Student: The target is a bacterial DUF86 domain-containing protein.

Target sequence: MQPEERDPAYLWDMLIVARSVVEFTHDITRDAFLSDNRDAEIIRLAVERKLEILGEAARRVSPHFRETHPEIPRAQIIGLRNLISHEYDRVDHERIYAIAREEAPQLIALLEPLIPPLPPTEDD

Starting nanobody: EVQLVESGGGLVQPGRSLTLSCAASGFTVRPANMGWYRQAPGKQRELVAAINVISTNYADSVKGRFTISRDNAKNSIYLQMNSLRPEDTALYYCAARPLFGRDLYWGQGTQVTVSS

Every structure and change in binding discussed here is predicted by a computer model, not measured.

Numbering each chain sequentially, the first trial takes binder Phe100 to Tyr in CDR3. The phenylalanine lies against target Gln76, Ile77, Leu80, Ile99, Glu103 and Leu107, with a backbone hydrogen bond to Glu103. What does adding a hydroxyl do?

Tutor: Computed binding goes down sharply, and the variant has no reliable pose. That patch is largely hydrophobic, so the hydroxyl probably lacks either room or a hydrogen-bonding partner. The starting design remains the incumbent, which only a better-ranked variant replaces.

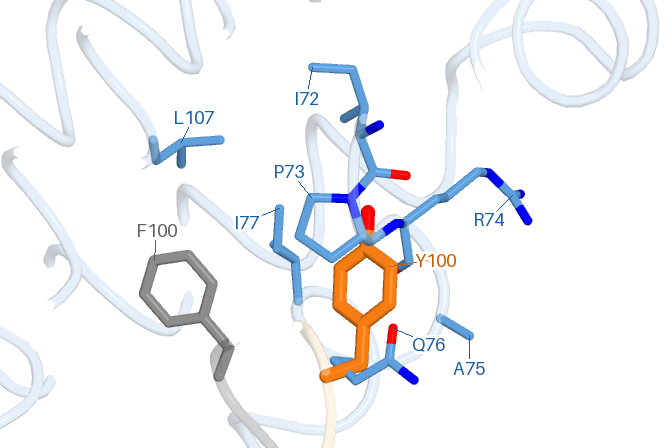
Phe100 to Tyr, laid onto the incumbent's pose near target Gln76, Ile77 and Leu107, with the old side chain gray, the new one orange and target residues blue. Throughout, dashed lines are the polar contacts of just the one model drawn; some don't hold up in repeat predictions, and the text doesn't count them.

Student: Binder Arg97, also in CDR3, rests against target Arg95, putting two positive charges close together. How does Arg97 to Gln fare?

Tutor: It ranks worse. Glutamine only grazes target Arg95 and Glu103. The arginine's packing, or its attraction to the nearby Glu103, may outweigh the repulsion.

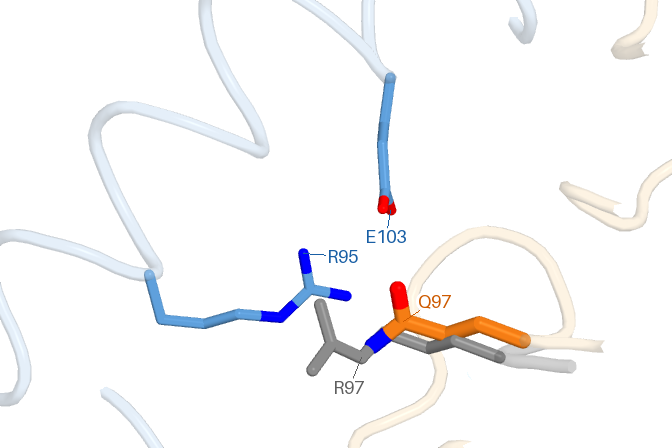
Arg97 to Gln, beside target Arg95 and Glu103.

Student: In CDR2, binder Val53 touches target Gln106 and Leu110 and makes a backbone hydrogen bond to Gln106. What about Val53 to Tyr?

Tutor: Predicted affinity falls steeply, and the binder can no longer be placed with confidence. With the backbone held so near the target helix, there is probably space for a compact side chain but not a large ring.

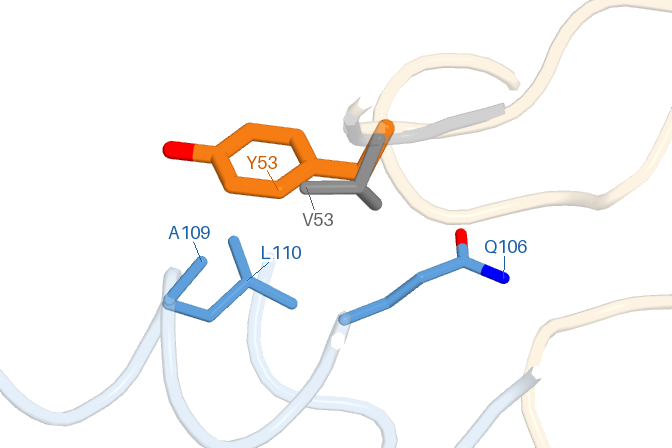
Val53 to Tyr, with target Gln106, Ala109 and Leu110.

Student: Binder Phe100 to Ser puts a small polar group where the ring meets target Ile77, Ile99 and Leu107. What happens?

Tutor: This is predicted to be severely damaging, and no dependable pose emerges. Serine presumably leaves the hydrophobic patch unfilled. Taken with the tyrosine result, this suggests the site needs a side chain that is both bulky and nonpolar.

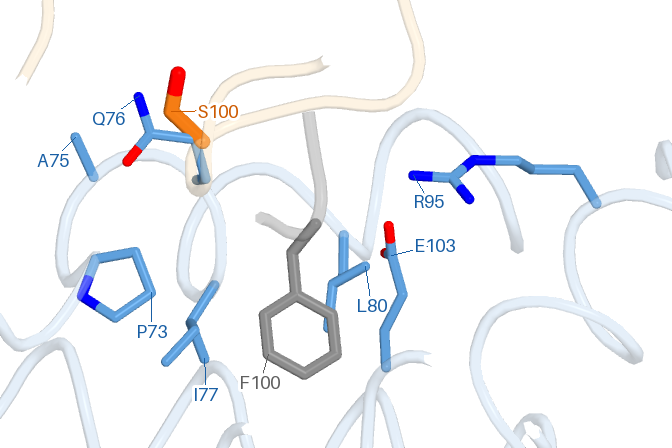
Phe100 to Ser, laid onto the incumbent's pose near target Gln76, Ile77, Leu80 and Glu103.

Student: Binder Asn52 in CDR2 leans on target Gln106. What does Asn52 to Asp do?

Tutor: Computed binding goes down. Aspartate still touches Gln106, so the contacts don't explain the drop.

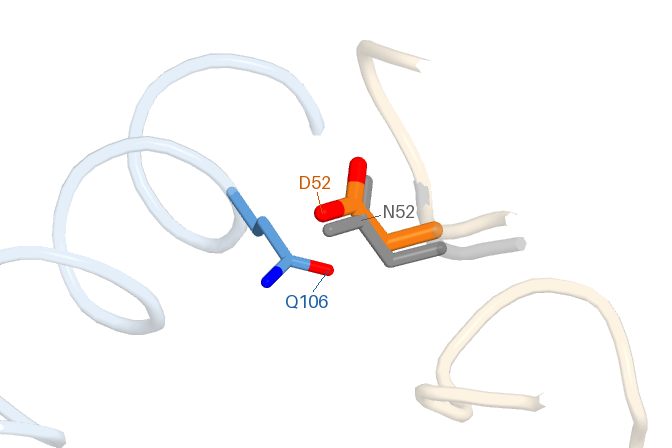
Asn52 to Asp, next to target Gln106.

Student: In CDR3, binder Arg102 contacts target Leu83. How about Arg102 to Gln?

Tutor: Predicted affinity rises, and this variant becomes the incumbent. Glutamine keeps the Leu83 contact, so the benefit may come from removing a positive charge from a loop that lies near target Arg95.

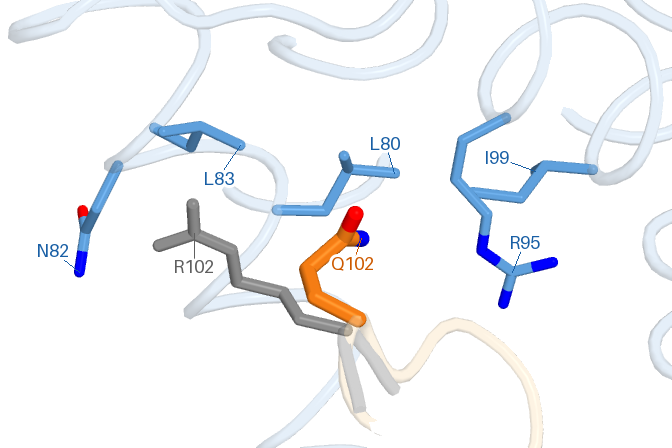
Arg102 to Gln, with target Leu80, Leu83, Arg95 and Ile99.

Student: Binder Arg30 in CDR1 only brushes target Glu71 and Leu110. What comes of Arg30 to Thr?

Tutor: The substitution is predicted to be tolerated, with no clear gain, and is not kept. Threonine settles against Glu71, but that contact apparently adds little.

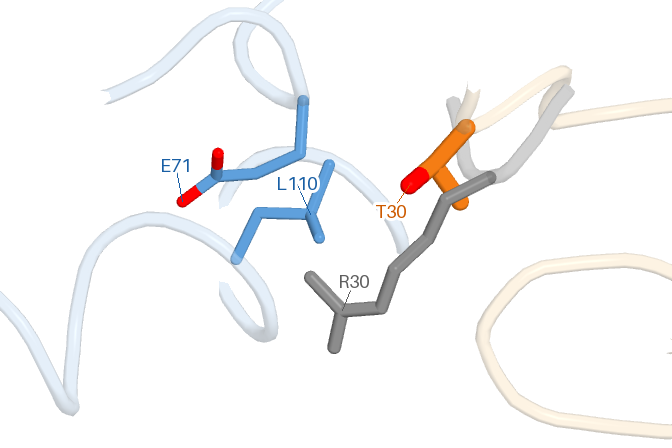
Arg30 to Thr, near target Glu71 and Leu110.

Student: Binder Arg97 to Leu swaps the charged side chain lying against target Arg95 for a hydrophobic one. How does it rank?

Tutor: Far worse. Leucine hardly reaches target Arg95 or Glu103, and binder Pro98 loses its contact with target Gln76. A nonpolar group is probably a poor match for these charged surroundings, and the loop may shift as well.

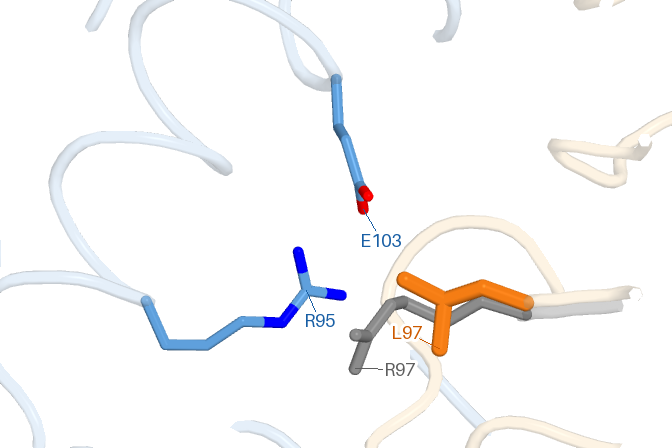
Arg97 to Leu, with target Arg95 and Glu103.

Student: In the incumbent, that neighbouring Pro98 sits against target Gln76. What does Pro98 to Leu give?

Tutor: Computed binding goes up, and Leu98 joins Gln102 in the incumbent. Leucine touches the same Gln76, so no new partner accounts for the gain. It may cover that residue better, or losing proline's ring may let the CDR3 backbone relax.

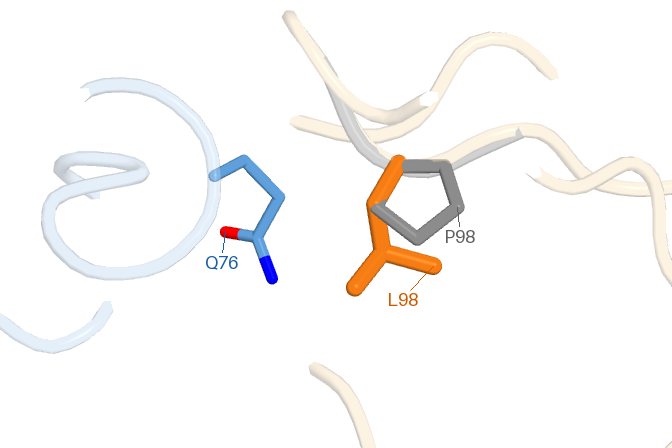
Pro98 to Leu, beside target Gln76.

Student: Binder Asn52 to Ser shortens a side chain that touches target Gln106. Does that matter?

Tutor: Predicted affinity holds about level, so the incumbent stays. Serine makes only glancing contact with Gln106, while binder Arg97 gains packing against target Arg95. The asparagine's contact seems dispensable.

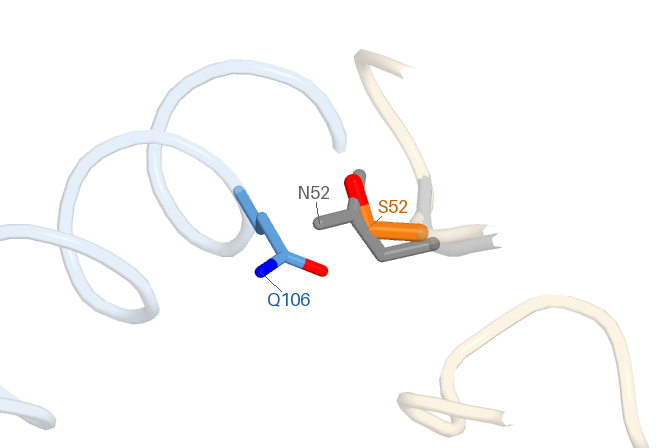
Asn52 to Ser, with target Gln106.

Student: Binder Pro31 in CDR1 rests on target Glu71. What about Pro31 to Ile?

Tutor: It ranks about the same and is not carried forward. Isoleucine reaches target Leu110 as well as Glu71, binder Ile54 picks up target Pro105, and binder Arg97 meets target Arg95. Extra contacts need not mean stronger computed binding.

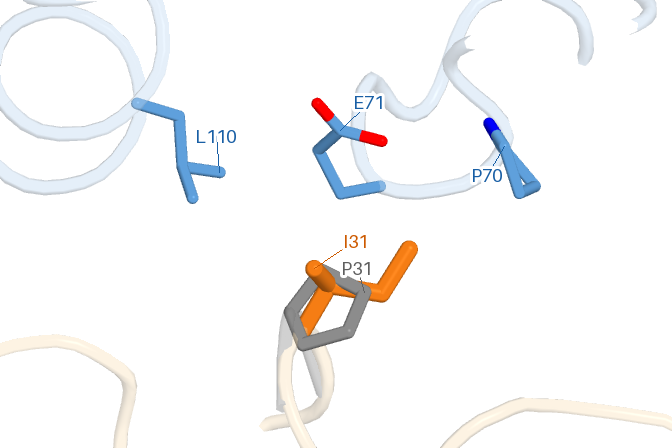
Pro31 to Ile, near target Pro70, Glu71 and Leu110.

Student: Binder Asn52 to Arg places a long, positive side chain at the contact with target Gln106. What is the result?

Tutor: Predicted affinity falls. Arginine also lies against Gln106, so the contacts offer no clear cause, though its size or charge may be awkward there.

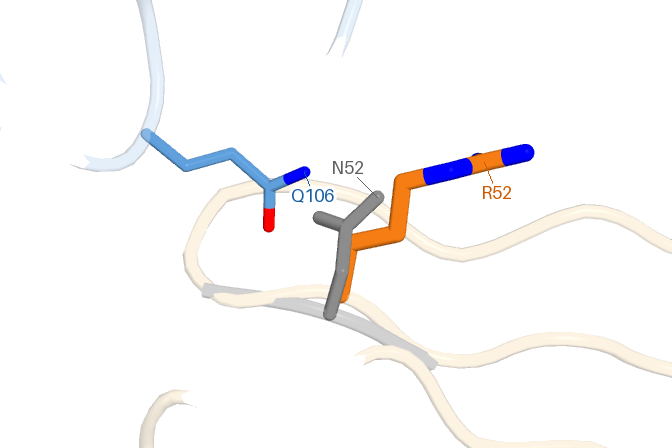
Asn52 to Arg, beside target Gln106.

Student: Binder Arg97 still has its charge close to target Arg95. How does Arg97 to Asn do?

Tutor: It is predicted to be damaging, even though asparagine forms a hydrogen bond to Arg95. Glutamine, leucine and asparagine all rank below arginine, which suggests that its reach or its charge is useful, perhaps because of target Glu103.

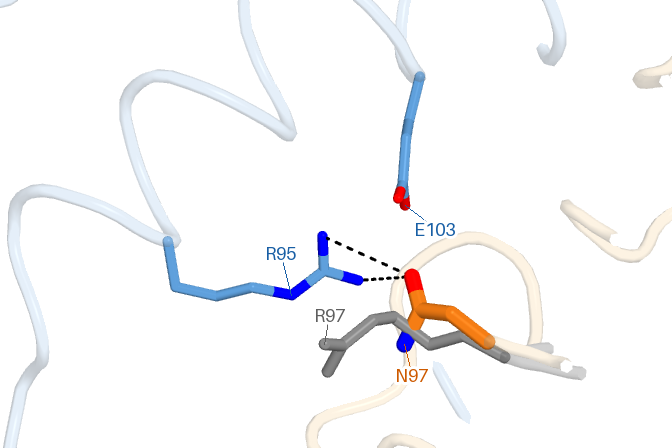
Arg97 to Asn, near target Arg95 and Glu103.

Student: What about binder Arg30 to Val, where the arginine skims target Glu71 and Leu110?

Tutor: Computed binding is essentially unchanged, and Arg30 stays. Valine has no lasting contact with the target, although binder Pro31 gains one with target Pro73. As with threonine, position 30 seems to contribute little in this version of the loop.

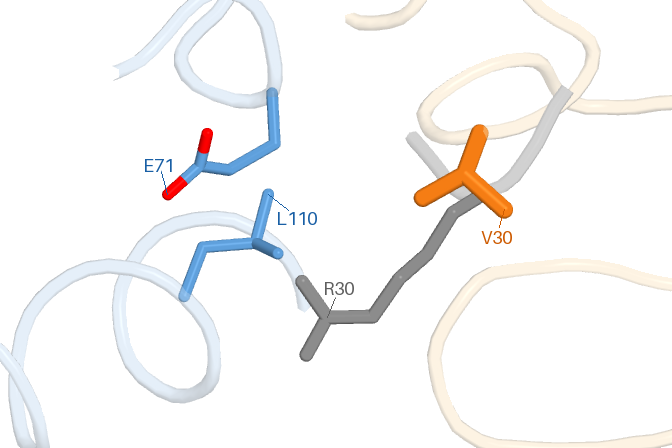
Arg30 to Val, with target Glu71 and Leu110.

Student: Binder Asn52 to Asp comes up again, now alongside Leu98 and Gln102, with the asparagine still against target Gln106. What happens here?

Tutor: This time it is predicted to be tolerated, though it does not displace the incumbent. Aspartate again keeps the Gln106 contact. The earlier penalty may depend on the rest of the binder or reflect uncertainty in the predictions.

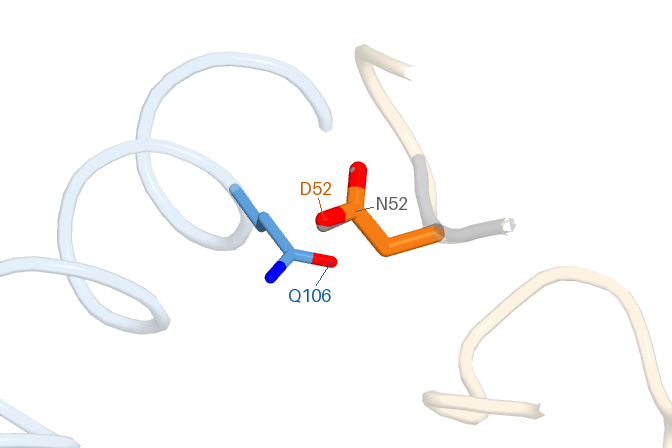
Asn52 to Asp, with target Gln106.

Student: Binder Pro31 to Gly removes the ring that touches target Glu71. How does that trial turn out?

Tutor: It is predicted to be advantageous, and Gly31 enters the incumbent. Glycine itself scarcely meets Glu71, but binder Arg30 now lies against that residue and forms a salt bridge with it. Binder Leu99 also gains contact with target Leu107. A more flexible backbone probably lets Arg30 reach its partner, so the substitution may act through its neighbour.

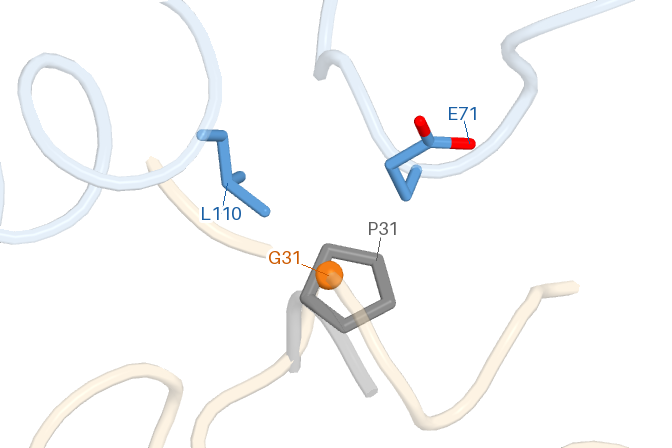
Pro31 to Gly, near target Glu71 and Leu110.

Student: Binder Gly101 in CDR3 makes a backbone hydrogen bond to target Arg95. What does Gly101 to Ile do?

Tutor: Computed binding goes down a long way. The backbone bond survives, isoleucine touches target Gln76, and binder Arg30 and Phe100 gain some packing. However, the binder loses the Arg30 salt bridge to target Glu71, the Asn33 hydrogen bond to target Glu103 and the Leu98 contact with Gln76. A branched side chain likely reshapes the loop and shifts how the whole binder sits.

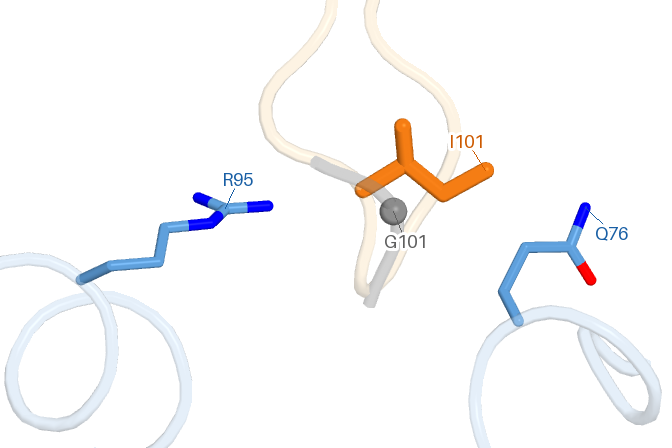
Gly101 to Ile, with target Gln76 and Arg95.

Student: Binder Gln102 now lightly touches target Leu80, Arg95 and Ile99. How does Gln102 to Arg, restoring the starting residue, compare?

Tutor: It ranks worse, so glutamine stays. Arginine regains target Leu83, and other new contacts include a salt bridge from binder Arg97 to target Glu103. But binder Asn33 loses its hydrogen bond to Glu103, while binder Leu98 and Leu99 lose target Gln76 and Leu107 respectively. Glutamine wins in both directions, consistent with a positive charge being unwelcome at this position.

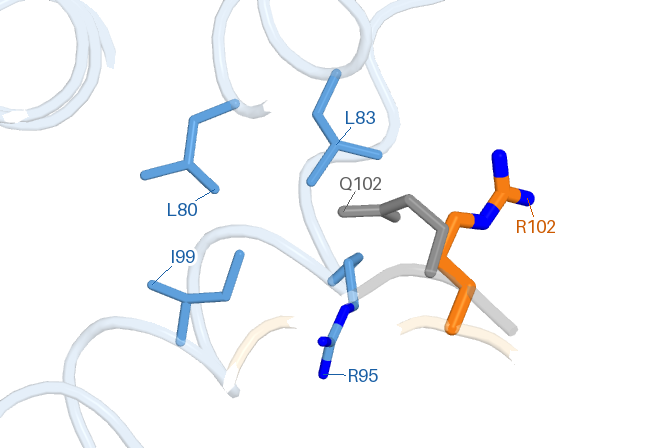
Gln102 to Arg, near target Leu80, Leu83, Arg95 and Ile99.

Student: Which design ranks best overall?

Tutor: The one combining Pro31 to Gly, Pro98 to Leu and Arg102 to Gln. It ranks far better than the start, and its interface is predicted with confidence.

Its sequence: EVQLVESGGGLVQPGRSLTLSCAASGFTVRGANMGWYRQAPGKQRELVAAINVISTNYADSVKGRFTISRDNAKNSIYLQMNSLRPEDTALYYCAARLLFGQDLYWGQGTQVTVSS

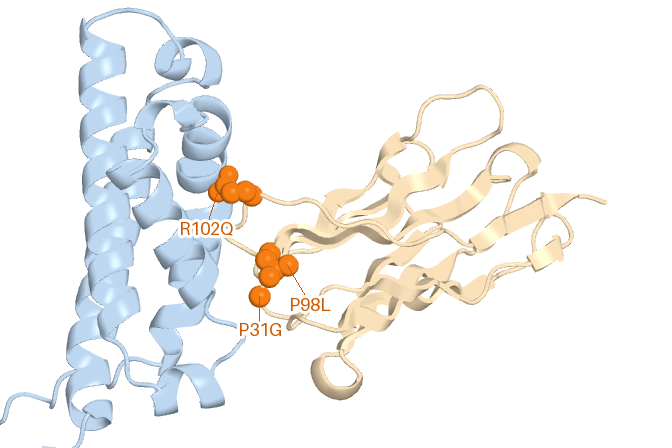
The whole final complex, with the target pale blue, the binder pale orange and the side chains that differ from the start as orange spheres.

Student: What does this target want from a binder?

Tutor: The predictions favor a hydrophobic CDR3 anchor on the target's helices. Binder Phe100 sits among target Leu54, Ile77, Ile99, Ala104 and Leu107, with binder Leu99 alongside on target Pro73 and Leu107. Around this anchor, they favor leucine at 98, arginine at 97, neutral glutamine at 102, and glycine at 101 with its backbone bond to target Arg95.

In CDR2, they favor a compact Val53 against target Gln106 and Leu110. In CDR1, they favor glycine at 31, with Arg30 paired to target Glu71. Binder Asn33 hydrogen-bonds to target Glu103 and Gln106, although no trial tests it or Leu99.

The substitutions to avoid most, by these predictions, are tyrosine or serine at binder position 100, tyrosine at 53, isoleucine at 101 and leucine at 97. Neutral amides at 97 and arginine at 52 or 102 carry smaller costs, while aspartate at 52 is at best tolerated.